The target is a CHCH domain-containing protein from Mesangiospermae.

Target sequence: MDSTMDVSGEPIPTSSVLMAAAKHIGTRCRGENIAFLKCKKDDPNPEKCLDKGRQVTECVLHLLRDLHQNCSKEMDAYAGCMYYHTNEFELCRKEQQAFEKACPF

Starting binder: DEEEELEKAAKKALKAIKEMRRSGSGDPEEKKAIIKSLIEDLYDIVESADEDNEELVSKALAIASFLAIDELEEQ

Co-folded model of the target and the binder:
Amino acid sequence: MDSTMDVSGEPIPTSSVLMAAAKHIGTRCRGENIAFLKCKKDDPNPEKCLDKGRQVTECVLHLLRDLHQNCSKEMDAYAGCMYYHTNEFELCRKEQQAFEKACPF
Amino acid sequence: DEEEELEKAAKKALKAIKEMRRSGSGDPEEKKAIIKSLIEDLYDIVESADEDNEELVSKALAIASFLAIDELEEQ
Repeated sequence: MDSTMDVSGEPIPTSSVLMAAAKHIGTRCRGENIAFLKCKKDDPNPEKCLDKGRQVTECVLHLLRDLHQNCSKEMDAYAGCMYYHTNEFELCRKEQQAFEKACPF
Repeated sequence: DEEEELEKAAKKALKAIKEMRRSGSGDPEEKKAIIKSLIEDLYDIVESADEDNEELVSKALAIASFLAIDELEEQ
């Protein structure tokens, strides 16, 4: 699972991809995620927070498409490293630096 | 140290979510308790955001995104 895009050209939001893009998500989808967390904290019932979750999902998928357009090689390398090492950030610092240089937050 | 602890917690949480998604047989109440505890932890981290812990907060928000996407797919 080294690809950040499926065969249809849609982003694949695996845990490794999302962890690789964590700083971008925290910058660009911060408000959506905070609203989701607050909703889930107040009511853990999945049905109650679906609208907030959809807003997070749309924001994140849009971001992943932008990252793929601008730095797919670096993104694939960093996300692949994270996948191989089961999200051990310390083992992928070279790939992280290259990715963040190619796609600033 | 907070960042290292979050990275360990993130790895544990993502593993737990992946196992719940792959396995249909686990104890549903235990899975709900794990997710509830994770939500509370993530929200506390985000509420404590300041200029010194921005990376920690970003990782917490990315985990929240994973939860949101996973939950939407389950519905």

All structures and outcomes here are computed predictions about the interface, not measurements.

## Step 1: position 61

Q: What does L61R, in the binder's third helix, do?

A: The modelled interaction gets much weaker. L61 lies against target G26, R30 and N33, while the arginine variant cannot be placed reliably. A positive charge beside R30 is plausibly unwelcome. The starting design remains the template, the best design so far, on which each step builds.

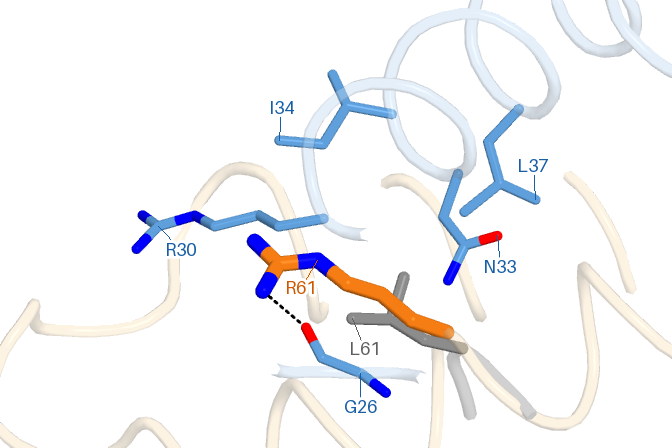
L61R near target G26, R30 and N33, with the old side chain gray, the new one orange and target residues blue. Here and below, any dashes link polar atoms that lie close in one sampled model; a bond that most other predictions lack is treated as absent in the text.

## Step 2: two tyrosines and a leucine

Q: How does S58Y+K59L+S65Y fare, all in helix 3?

A: It greatly weakens the modelled interaction and is dropped. In the template, S58 touches target K23, K59 rests on F89, and S65 hydrogen-bonds to N33. No dependable pose emerges for the variant. Tyrosines may be too large for these serine sites, though no edit is tested alone.

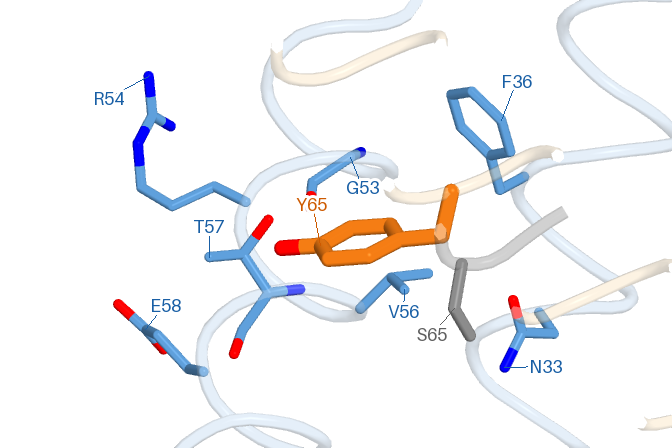
S65Y, laid onto the template's pose, near target N33, F36 and T57.

## Step 3: three neighbours

Q: What about A64Y+S65N+F66L?

A: Again the modelled interaction is far weaker, so the template stays. A64 normally meets target L37, S65 bonds to N33, and F66 covers T14, S15 and L18. The variant's placement is too uncertain to show which disturbance matters.

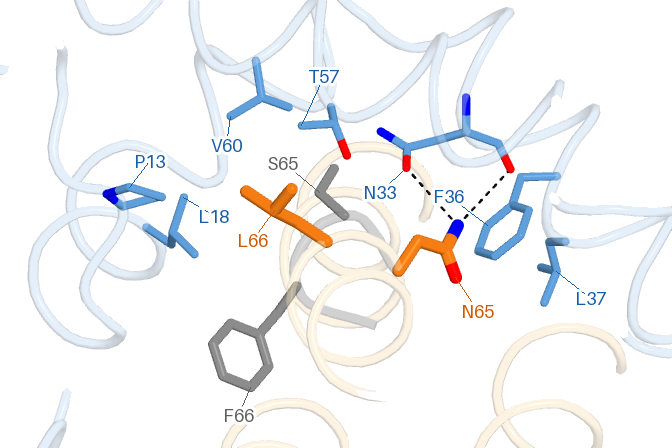
S65N+F66L with target L18, N33 and F36.

## Step 4: late in helix 3

Q: Does A64L+I69K+E71Q help?

A: No, the modelled interaction weakens, and the edits are discarded. L64 reaches target N33 and F36 as well as L37, but K69 keeps only P13, losing T57. Q71 trades a salt bridge with target K40 for hydrogen bonds to K40 and the C49 backbone. Binder helix 2 also loses contacts with target I34 and K38, suggesting that bulk at 64 may shift the fit.

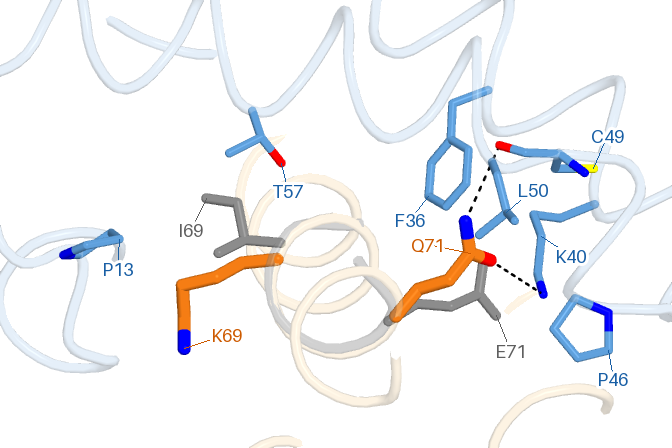
E71Q+I69K with target P13, K40, C49 and T57.

## Step 5: one edit per helix

Q: Where does K11S+I39E+A68I lead?

A: To a weaker modelled interaction, leaving the template unchanged. S11 loses the salt bridge to target E88. E39 forms one with target K40 but gives up isoleucine's packing on K40 and K41. I68 meets the same target F36, G53 and V56 as alanine, so its extra bulk finds no new partner.

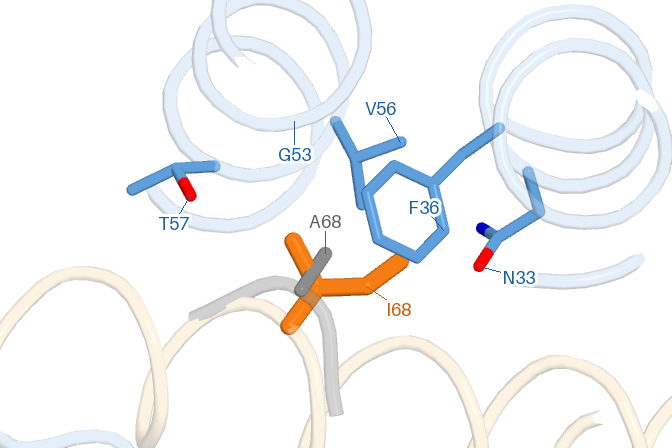
A68I with target F36, G53 and V56.

## Step 6: position 7

Q: What follows from E7L, in helix 1?

A: The modelled interaction gets stronger, and this becomes the template. E7 packs against target F89 and forms a salt bridge with R93, whereas L7 has no lasting partner. The contacts do not readily explain the gain, although binder K59 no longer sits near the like charge of R93.

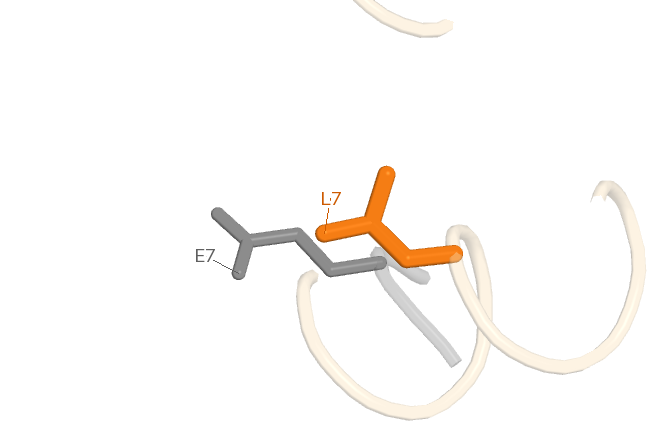
E7L, with the old binder laid onto the new pose and no target residue close enough to draw.

## Step 7: resizing hydrophobic residues

Q: Is V46A+L61F+I69Y an improvement?

A: The modelled interaction comes out weaker, so none is kept. A46, in helix 2, loses valine's contact with target I34. F61 extends to I34 and L37, while Y69 merely retains P13 and T57. Binder S65 loses its backbone hydrogen bond to target N33, perhaps because the nearby ring crowds it.

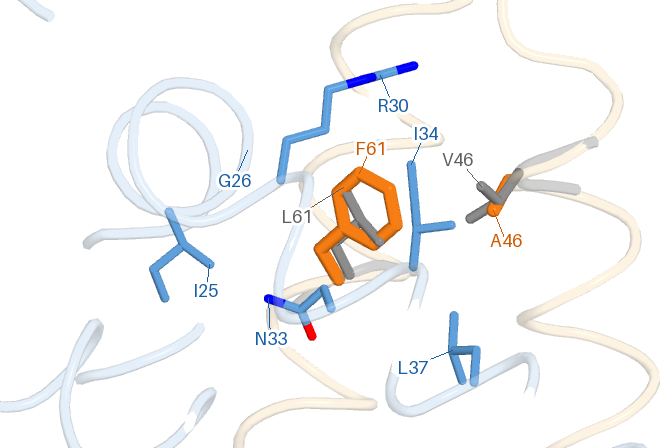
L61F+V46A with target R30, N33, I34 and L37.

## Step 8: position 59

Q: What does K59N do alone?

A: The modelled interaction holds about level, and the template keeps lysine. N59 still touches target F89 and adds M19, which suggests that the positive charge is dispensable here.

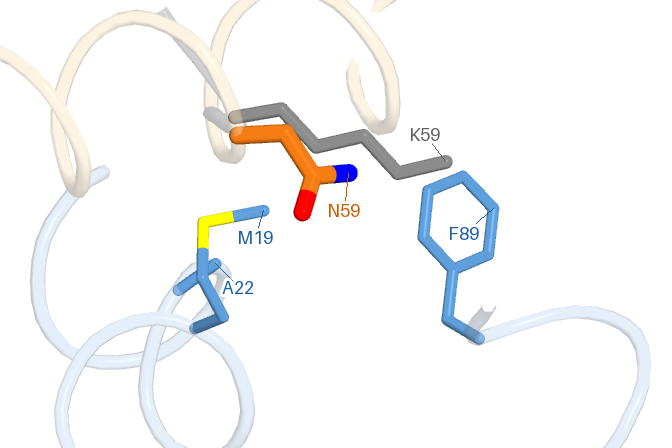
K59N with target M19, A22 and F89.

## Step 9: across the helices

Q: How does K18E+K32M+S58N turn out?

A: It strengthens the modelled interaction, and all three edits enter the template. Neither lysine has a steady partner. Now E18, in helix 1, hydrogen-bonds to the side chain and backbone of target S15, and M32, in helix 2, lays its nonpolar chain on P46. N58 settles against target A22, K23 and G26, which serine only grazes. Binder K11 also gains a hydrogen bond to the target's N87 backbone. The credit belongs to the set.

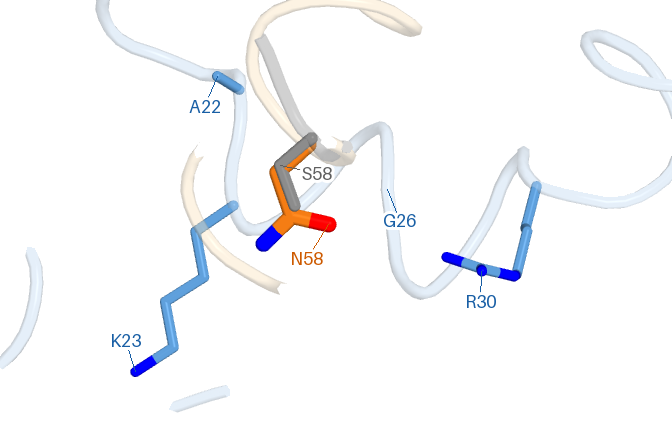
S58N with target A22, K23 and G26.

## Step 10: position 7 revisited

Q: What if L7E restores the glutamate?

A: The modelled interaction becomes much weaker, so leucine stays. E7 regains target F89 and the R93 salt bridge, but binder K11 and E18 lose their hydrogen bonds to the target backbone, and binder E4 approaches the like-charged target E90. Together with step 6, this suggests that the bridge favors a poorer overall seating.

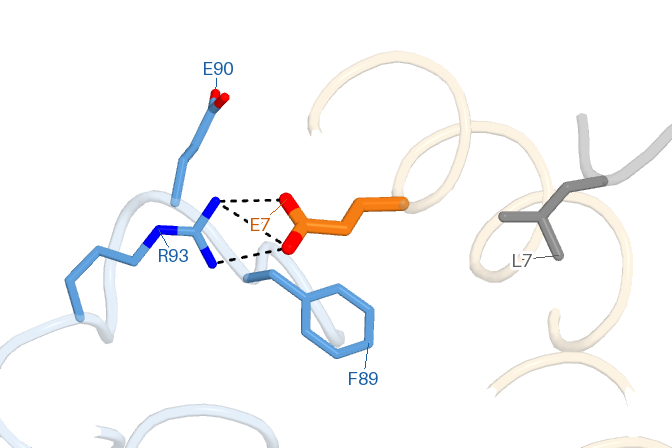
L7E, with the old binder laid onto the new pose, near target F89, E90 and R93.

## Step 11: positions 39, 62 and 63

Q: What comes of I39L+A62D+I63V?

A: A far weaker modelled interaction, and the set is dropped. L39 keeps target K40 but loses K41 and P44, and the shorter V63 scarcely reaches M19. D62 replaces alanine's contact on target A22 with a carboxylate against nonpolar L18 and A22, probably a costly place for a charge.

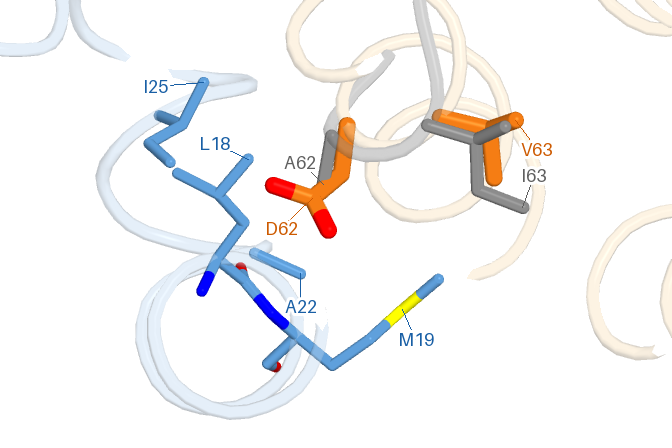
A62D+I63V with target L18, M19 and A22.

## Step 12: position 39

Q: Does I39V matter?

A: Hardly: the modelled interaction is about the same, and isoleucine stays. Valine loses target P44 but still packs along K40 and K41, so a smaller branched side chain seems sufficient.

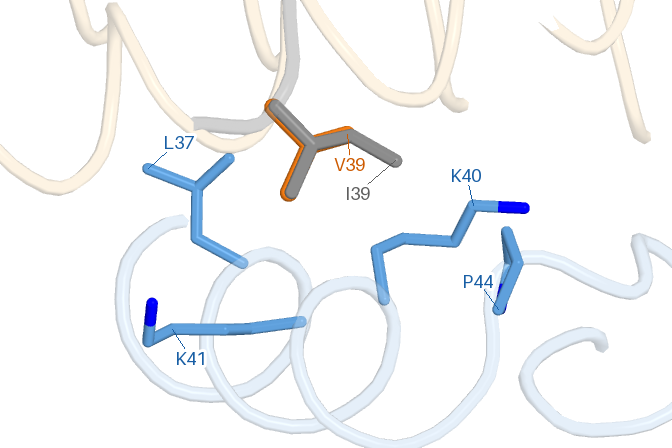
I39V with target K40, K41 and P44.

## Step 13: position 15

Q: And K15R, in helix 1?

A: The modelled interaction is essentially unchanged, as is the template. Lysine only brushes target T86, and arginine finds no steady partner, as might be expected at the interface's edge.

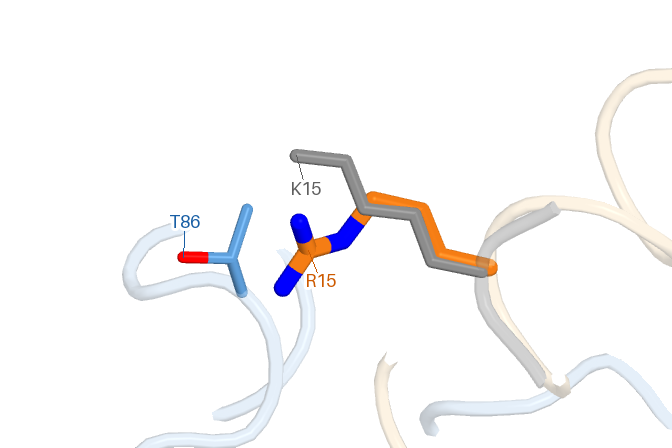
K15R with target T86.

## Step 14: position 40

Q: What is the effect of E40Q, in helix 2?

A: It leaves the modelled interaction about where it is and is not adopted. Glutamine gives up the salt bridge to target K41 and makes only glancing contact, so that charge pair apparently contributes little.

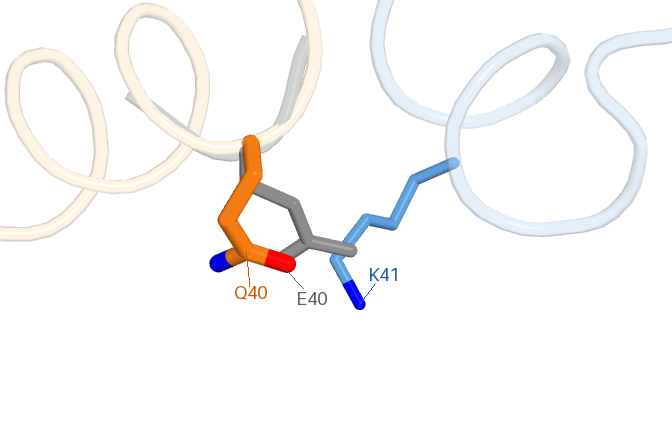
E40Q with target K41.

## Step 15: the middle of helix 3

Q: How does K59F+A64S+F66M compare?

A: The modelled interaction gets weaker, and the template stands. Each edit adds target contacts: F59 reaches M19 and A22, S64 hydrogen-bonds to N33, and M66 spreads from L18 to S15 and M19. Yet binder K11 loses target N87 and binder L14 leaves S15, so local gains may come at helix 1's expense.

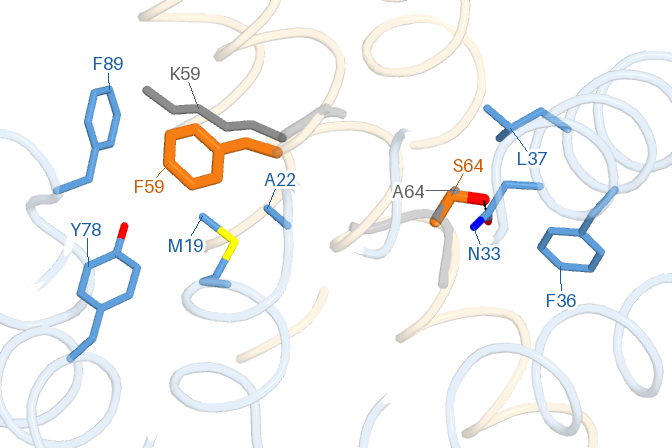
K59F+A64S with target M19, A22, N33 and F89.

## Step 16: positions 36, 59 and 62

Q: What happens with K36E+K59Q+A62L?

A: The modelled interaction weakens sharply, and the edits are set aside. E36 touches target P44 just as lysine does, while Q59 loses F89. L62 presses on target L18 and M19 as well as A22, and helix 1 again loses its K11 and L14 contacts. As in step 11, enlarging A62 is a plausible but unproven cause.

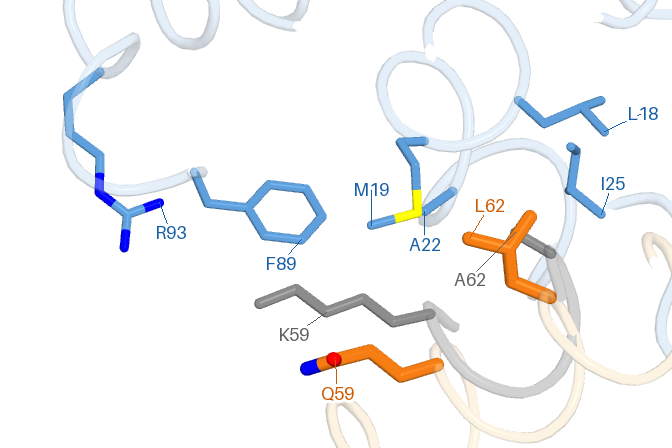
A62L+K59Q with target L18, M19, A22 and F89.

## The resulting design

The best design carries E7L+K18E+K32M+S58N. Its modelled interaction is much stronger than the starting binder's, and its interface is predicted with confidence.

Final binder: DEEEELLKAAKKALKAIEEMRRSGSGDPEEKMAIIKSLIEDLYDIVESADEDNEELVNKALAIASFLAIDELEEQ

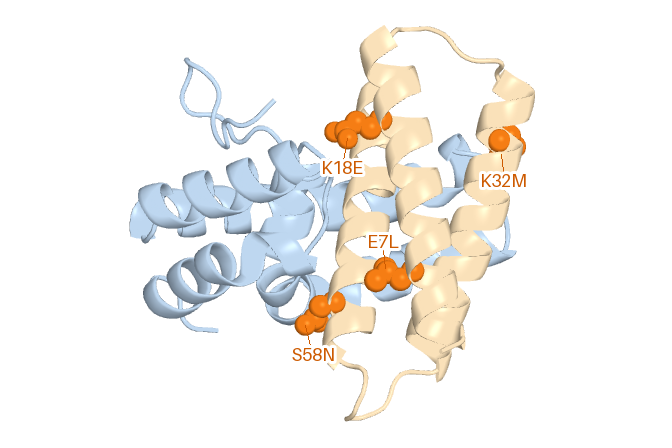
The whole final complex, with the target pale blue, the binder pale orange and side chains that differ from the start as orange spheres.

## What the target wants

The predictions favor a binder whose third helix carries most of the interface. Small residues sit at its centre: A62 on target A22, A64 on L37, S65 hydrogen-bonded to N33, and A68 on F36, G53 and V56. Every variant enlarging one of these fares worse, though always alongside other edits. Around them lie hydrophobic L61, I63, F66 and I69, with N58 against target A22, K23 and G26, and E71 paired with target K40.

In helix 2, the predictions favor a branched hydrophobic residue at 39 along target K40 and K41, supported by V46 on I34 and M32 on P46. In helix 1, they favor leucine at 7, with K11 and E18 hydrogen-bonding to target N87 and S15. Binder positions 15, 40 and 59 tolerate the polar swaps tried singly.

The clearest things to avoid are arginine at 61 and glutamate at 7, even though the latter offers a salt bridge. A new contact seems worthwhile only if the rest of the binder stays seated.